# Designing a minibinder for nucleoside-triphosphatase DSO09_01270

The target is nucleoside-triphosphatase DSO09_01270 from Candidatus Verstraetearchaeota.

Target sequence: MKNMKKAFITGRPGIGKSTVLKEVVNVLKNKGWKIGGIICPEIRRNGIRIGFNIIDILSNTSGILASIDSYNGPRIGRYYVNINNIEKIAIPAIKKSLEEAHLTVIDEIGPMELLSEKFYNLIKEILSIDKPILCVIHKSLVKEFSLKFPNIPIFEVTEGNRSFISNKILDYLLR

Starting binder sequence: NEEIVENYQEYFKYVFERFGGDEEAFEEFLKKSKKEFEDSDLDEDELEDLFDDLFEELMKIILQ

In silico complex, binder last:
């Protein structure tokens, strides 16, 4: 049996999607899996979210995805978005992961990442290849992705399943 | 903040221009969403939650 499976993780902001992803990834790492791709952790100051980073999982190369302190770039609400870092850091990280890792993770595909047409087109392309991929997708994009990729299961994180949904995702990915 | 709301509205226009759809439904959505942003006494985090809900609604309009 080959691990060629793909899955989506979704849920409302703040429900713990990234924590669920980390739980899944940690189990797979302990089983000897090489994990690549990107994560986009929040930047906080005194409990207030001021932005987001992009981190290449394999290399630990990082840069700003978005920040209230940035002056340039397109804006979503109070955030200035750094499209160059999406294209310079995230795209190469995903491509390298597809060549070298057992699983490619992408956390998150959302409104900010959509500002890069190159990134969005890459995501649509790679979801059609025979490689294992685990994506966290913003809830606003779930309908589009479910229509375009109806064979990829969507795991919605809720308050009711938060404590066990990582086990369901693992059961699926492992068989 | 009025500038924050305008930034959200500009993002909705960008998404619609890129994906297309029913132009009349989109114009009605834009007017509705601006009113919802302006009629609320929301902090920035609550505005982000409202944005997420409105963006989901926009994607449904685009995809119909």
């Amino acid at each position: 049996m080959k691990n060629m499976k793909k899955a989506f993780i979704t849920g409302r902001p703040g429900i713990g999607k990234s924590t669920v992803l980390k739980e899944v990834v940690n189990v797979l790492k302990n089983k000897g899996w090489k994990i690549g791709g990107i994560i986009c952790p929040e930047i906080r100051r005194n409990g207030i979210r001021i932005g987001f980073n992009i981190i290449d999982i394999l290399s630990n190369t990082s840069g700003i995805l978005a920040s209230i302190d940035s002056y340039n770039g397109p804006r979503i609400g109070r955030y200035y978005v750094n499209i160059n870092n999406i294209e310079k850091i995230a795209i190469p990280a995903i491509k390298k992961s597809l060549e070298e890792a057992h699983l490619t993770v992408i956390d998150e595909i959302g409104p900010m990442e959509l500002l890069s047409e190159k990134f969005y087109n890459l995501i649509k392309e790679i979801l059609s290849i025979d490689k294992p991929i685990l994506c966290v997708i913003h809830k606003s994009l779930v309908k589009e992705f479910s229509l375009k990729f109806p064979n990829i299961p969507i795991f919605e994180v809720t308050e009711g399943n938060r404590s066990f949904i990582s086990n369901k995702i693992l059961d699926y990915l492992l068989r | 903040n009025e500038e924050i709301v305008e930034n959200y509205q500009e993002y909705f226009k960008y998404v619609f221009e890129r994906f297309g759809g029913d132009e009349e439904a989109f114009e009605e959505f834009l007017k509705k969403s601006k009113k919802e942003f302006e009629d609320s006494d929301l902090d920035e985090d609550e505005l982000e939650d409202l944005f997420d809900d409105l963006f989901e609604e926009l994607m449904k309009i685009i995809l119909q």

Every structure described here, and every gain, loss or lack of change in binding, is computed rather than measured.

## Helix 1 and the hydrophobic patch

Do the binder mutations F19Y, A25K and D52N damage binding? They do; predicted binding suffers. On helix 1, Y19 keeps phenylalanine's contacts with target L114 and Y120, adds a hydrogen bond to the L114 backbone and reaches E117. Binder R18 meanwhile lets go of target L114 and E117. On helix 3, N52 bonds to target H138 as aspartate does, and position 25 on helix 2 has no lasting contact either way. These exchanges do not clearly explain the decline.

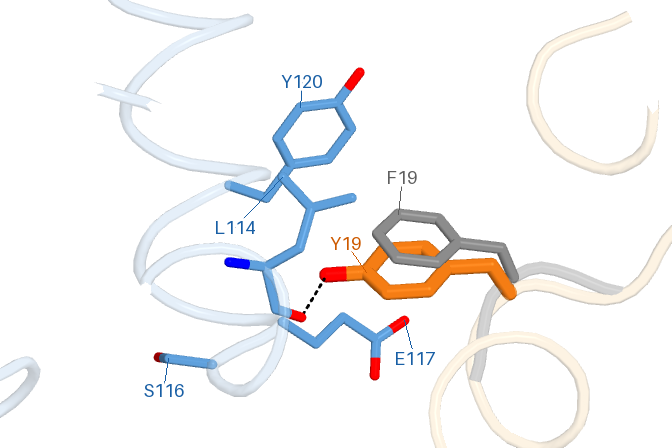
F19Y near target L114, E117 and Y120, with the old binder overlaid on the new pose, the old side chain gray, the new one orange and target residues blue. Throughout, dashed lines are the polar contacts of just the one model drawn; the text follows the consensus of the predictions, so the two can differ.

Do Y14W, V15A, F19W and F51M affect how the binder binds? They seem to: predicted binding weakens sharply. In the working design, still the starting sequence, Y14 and F19 cover target L114, L115 and Y120, V15 grazes L114, and F51 on helix 3 meets target I76 and P111. The variant cannot be placed reliably, so a misfit of the bulky tryptophans or the loss of the F51 ring is only a possible cause.

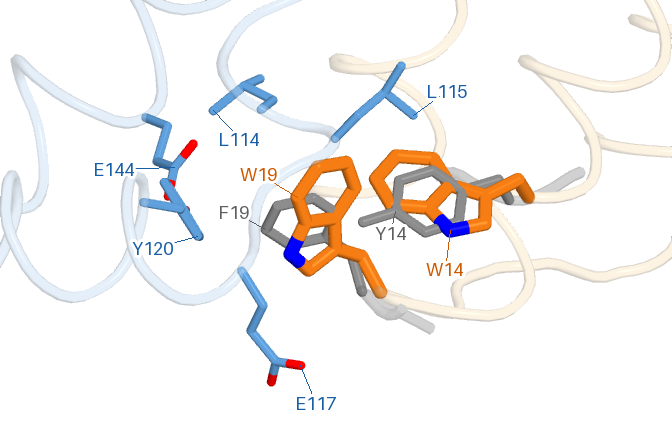
F19W and Y14W with target L114, L115, E117 and Y120.

What consequence do I4M, Y11L, D52K and M59I have for binding? It is predicted to become much weaker. Originally, binder I4 rests on target G77 and R78, D52 bonds to target H138, and M59 touches target E144. Binder Y11 lies against target I76, P111 and L115 and hydrogen-bonds to the P111 backbone. Leucine's side chain cannot make that bond, a plausible cost, but there is no dependable model of the new complex.

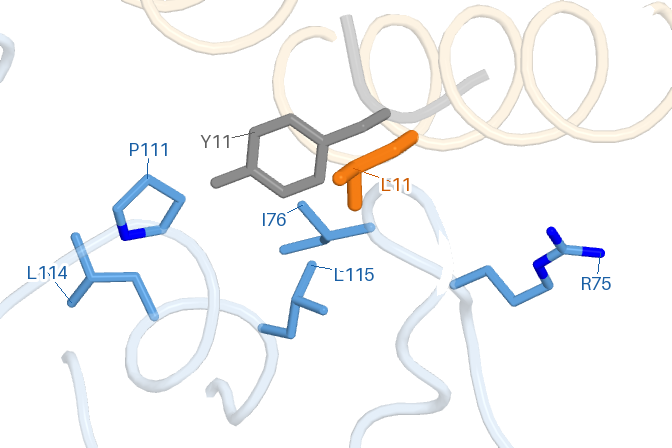
Y11L with target I76, P111 and L115.

Do N7S, Y14L, E56K and L63F harm binding? They do; modelled binding suffers badly. Binder S7 preserves the bond to the backbone of target G77, and K56 still meets target S140. L14 stays on target L115 but loses tyrosine's bond to the L114 backbone. In the binder's tail, F63 trades target K143 and L147 for Y120, while binder I4 and D45 lose target R78. The larger tail residue may unsettle the fit, though its effect is not isolated.

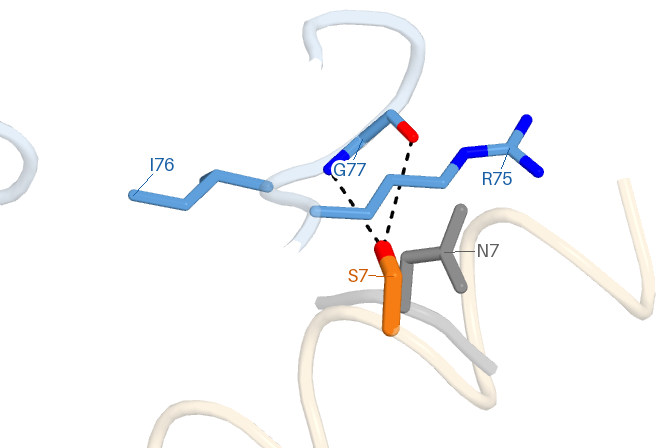
N7S with target R75, I76 and G77.

Do F19L, E56Q and L63F alter binding? Apparently so: computed binding falls steeply. Binder L19 keeps target Y120 but no longer reaches L114, and R18 also loses its hold there. Q56 remains on target S140, while F63 shifts from target K143 and L147 toward Y120, F145 and K148. Poorer coverage of hydrophobic L114, the shifted tail, or both could be responsible.

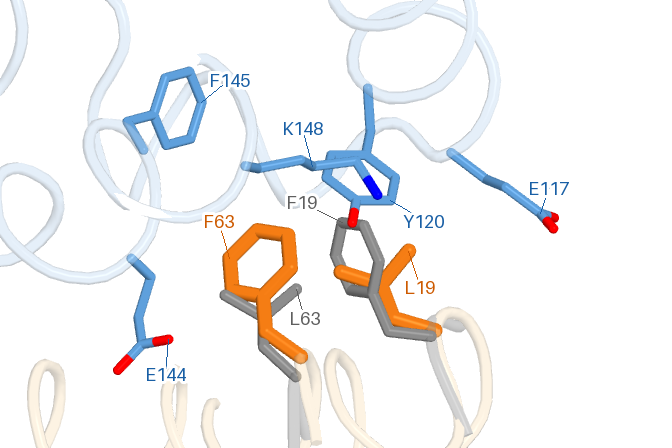
L63F and F19L near target Y120, E144, F145 and K148, with the old binder overlaid on the new pose.

What do N7S, V15I and F19Y do to binding? It is predicted to become stronger, and all three enter the working design. Where valine only brushes target L114, the longer I15 settles against it. Y19 adds a hydrogen bond to that residue's backbone as binder R18 gives one up, and S7 retains the bond to target G77. Since N7S and F19Y also occur in poorer variants, the added hydrophobic contact of I15 is an attractive explanation, but an unproven one.

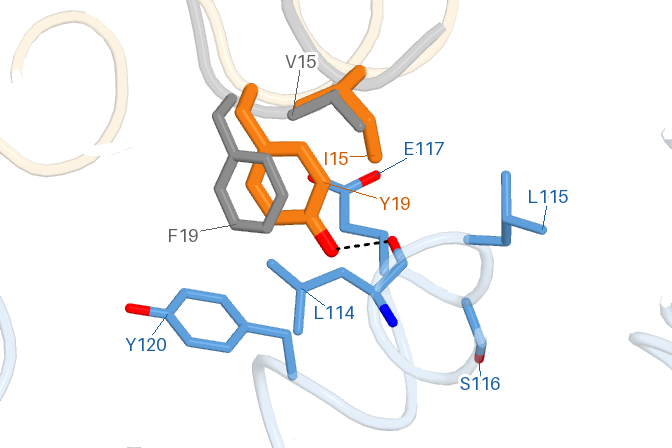
F19Y and V15I near target L114, L115, E117 and Y120, with the old binder overlaid on the new pose.

Do Y14F, I15Q and F51I impair binding? They do; predicted binding is far weaker. Y14F removes the hydroxyl from a residue bonded to the backbone of target L115. I15Q makes a contact with target L114 polar, and F51I takes an aromatic ring away from target I76 and P111. Any of these could matter, but the variant's position is too uncertain to reveal new contacts.

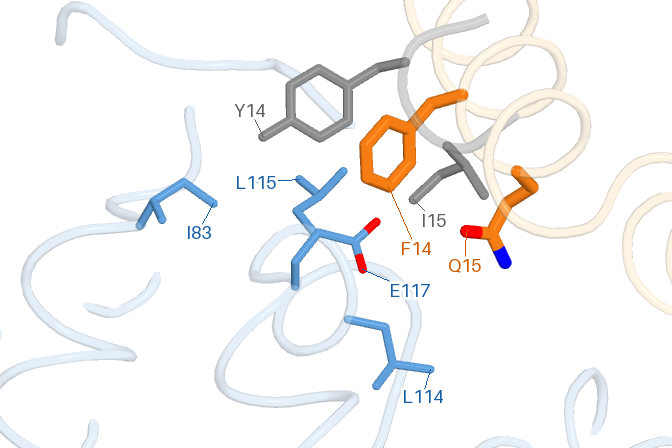
Y14F and I15Q with target I83, L114, L115 and E117.

## Helix 3 and its polar neighbours

Do F16H, L30M and M59A influence binding? They seem to: computed binding improves, and all three are carried forward. Binder positions 16 and 30, on helices 1 and 2, have no persistent target contact before or after. M59 leans on target L141, whereas A59 only skims S140, L141 and E144. Elsewhere, binder I4 regains target R78 and the tail bonds to target K148, although salt bridges to R75 and K139 disappear. A small residue may let helix 3 settle better, or the other mutations may act through the fold.

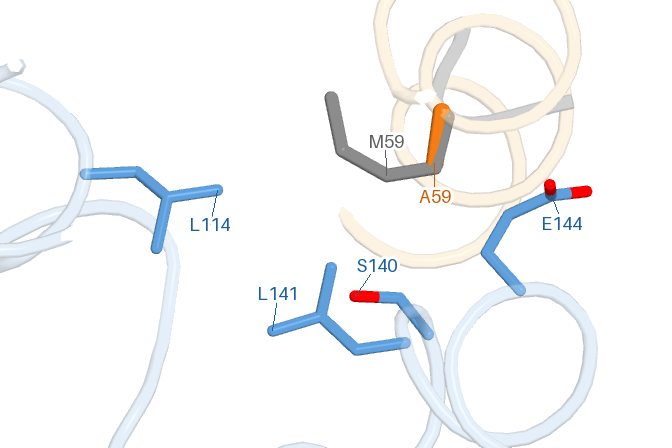
M59A with target L114, S140, L141 and E144.

What effect do Y8E, E44Q, E48D and A59Y have on binding? It is expected to become much weaker. Binder E8 bonds to the backbone of target G77 but loses the ring's contact with I76. Neutral Q44 gives up the salt bridge to target R78, while D48 keeps the one to R49. Y59 fills space alanine leaves open and bonds to target Y120 and E144. Those additions seem either unhelpful or outweighed by the losses.

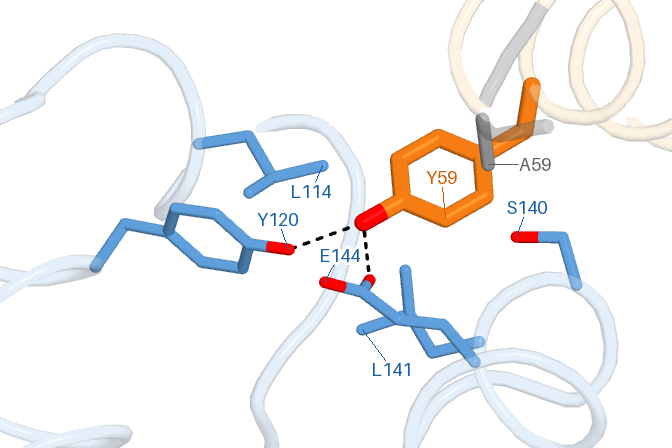
A59Y with target L114, Y120, L141 and E144.

Do Y19F, D52V and A59N damage binding? They do; predicted binding suffers greatly. Without its hydroxyl, binder F19 loses the bond to target L114 and touches only Y120, and binder I15 leaves the target's leucines. V52 meets target R12, P13 and H138 but cannot keep aspartate's hydrogen bond. N59 gains a bond to the backbone of target S140, apparently without making up the difference.

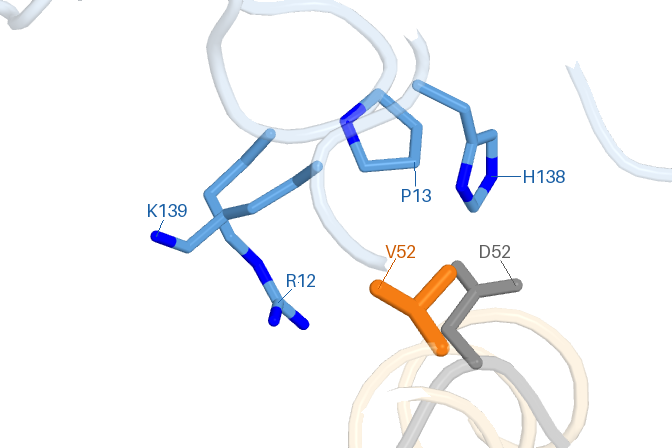
D52V with target R12, P13, H138 and K139.

Do E44R, D52G, F55L and K60R affect binding? They appear to: modelled binding drops sharply. Binder R44 puts a positive charge beside target R78, replacing a salt bridge with likely repulsion. G52 loses the bond to target H138, and L55 keeps target P111 and S140 but not L141. R60 leaves target E144 and scarcely reaches K143. Binder I15 and Y19 also loosen their hold, suggesting that the damage spans both contacting helices.

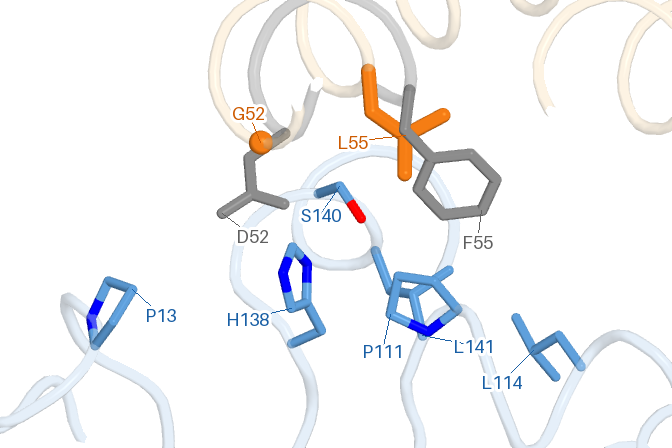
F55L and D52G with target P111, H138, S140 and L141.

## The rim and the aromatic centre

What consequence do Y14I, R18I, E28K and E56A have for binding? It is predicted to strengthen, and the working design takes all four. Binder R18 hardly reaches target E117, whereas I18 rests on both E117 and L115. I14 surrenders tyrosine's backbone bond and most of its contact with L115, so nonpolar I18 may take over covering that leucine. A56 still meets target S140, and position 28 on helix 2 remains without a regular target partner.

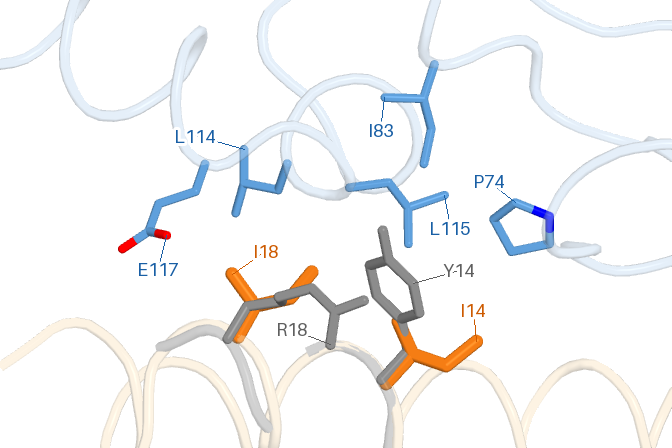
Y14I and R18I with target P74, L115 and E117.

Do E3R, E44K, D52Q and A59R hurt binding? They do; computed binding declines. The charge reversals at binder positions 3 and 44 remove salt bridges to target R75 and R78. Q52 touches target H138 but loses the hydrogen bond and the K139 contact. Unlike alanine, R59 bonds to target Y120 and pairs with E144, yet the poorer charge match at the target's arginines may count for more.

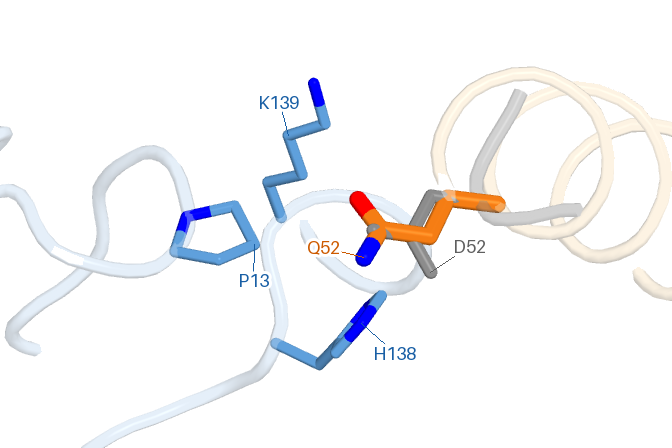
D52Q with target P13, H138 and K139.

Do I18L, Y19H and K60S change how the binder binds? They seem to: predicted binding weakens. Binder L18 keeps target L115 but loses E117. H19 preserves the bond to the backbone of target L114 and the contact with Y120, but no longer packs against L114 or E117. S60 escapes the like charge of target K143 while nearly losing E144. The backbone bond alone may be insufficient without close packing around it.

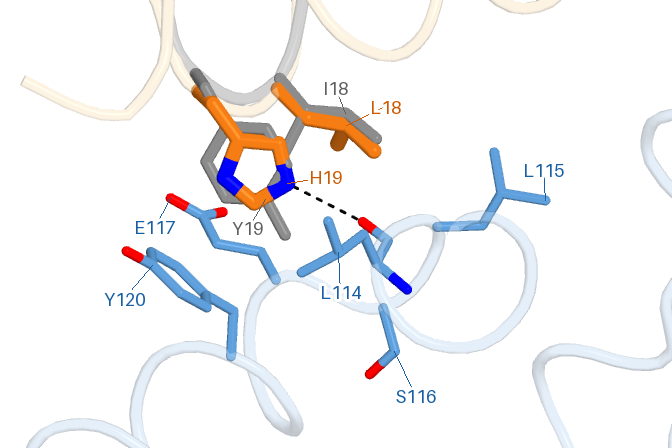
Y19H and I18L with target L114, L115, E117 and Y120.

What do E3D, D52H and A56Q do to binding? Very little; predicted binding is about the same, and the working design stays as it is. Binder D3 conserves the salt bridge to target R75, and Q56 meets target S140 as alanine does. H52 loses target K139 but still bonds to H138, suggesting that a negative charge is not essential here.

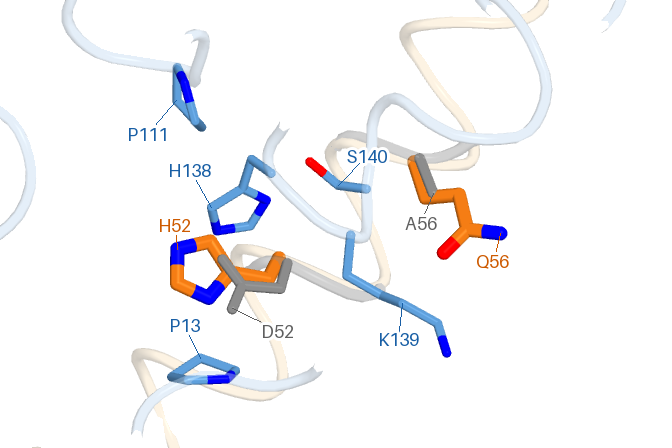
D52H and A56Q with target H138, K139 and S140.

Do S7D, E48R, F51H and F55M damage binding? They do; predicted binding suffers severely. Binder D7 swaps the backbone bond with target G77 for a salt bridge to R75, and R48 loses the bridge to target R49. Polar H51 leaves target I76 and P111, while M55 keeps target S140 but loses P111, L114 and L141. Uncovering this hydrophobic surface probably contributes, alongside the charge reversal.

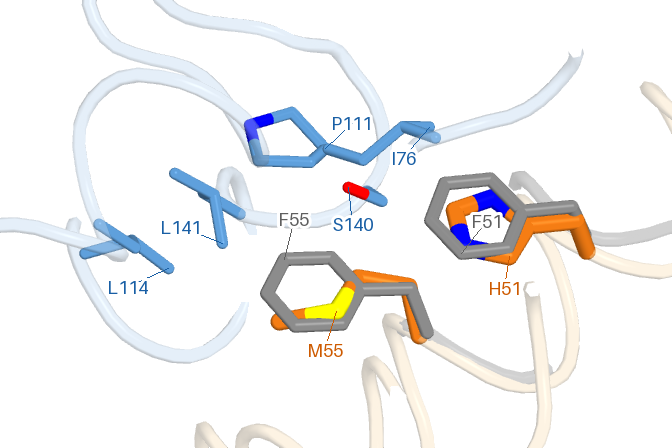
F55M and F51H with target I76, P111, L114, S140 and L141.

## The whole interface

The best design carries N7S, Y14I, V15I, F16H, R18I, F19Y, E28K, L30M, E56A and M59A, and is predicted to bind far better than the start.

Final binder sequence: NEEIVESYQEYFKIIHEIYGGDEEAFEKFMKKSKKEFEDSDLDEDELEDLFDDLFAELAKIILQ

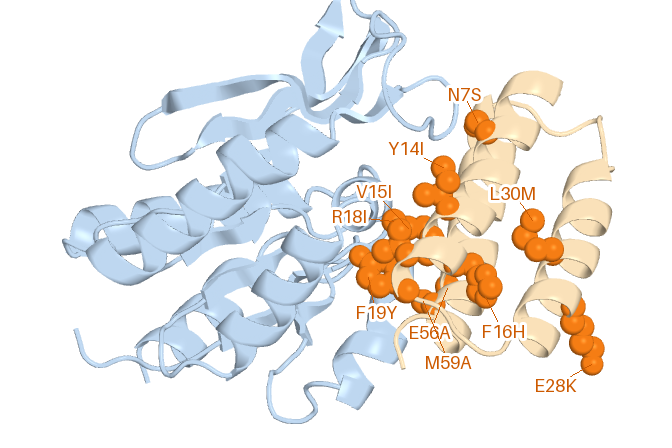
The final complex, with the target pale blue, the binder pale orange and side chains that differ from the start as orange spheres.

Because the mutations come in groups, preferences at single positions are inferences. The predictions favor aromatic binder residues Y8, Y11, F51 and F55 over the target surface formed by I76, P111, L114, L115 and L141. Beside them, they favor isoleucines at 15 and 18 against the target's leucines, and a tyrosine at 19 that both packs and bonds to the backbone of target L114.

Around this centre, they favor acidic binder residues at 3, 44 and 48, facing target R75, R78 and R49 respectively, with I4 and S7 against target G77. Binder position 52 suits aspartate, or apparently histidine, bonded to target H138, although asparagine makes that bond in a poorer variant. Alanine suits 56 and 59.

The predictions argue against positive charges facing the target's arginines, against replacing the central aromatic residues, and against phenylalanine at 63. They also discourage enlarging A59, where added contacts repeatedly accompany weaker predicted binding.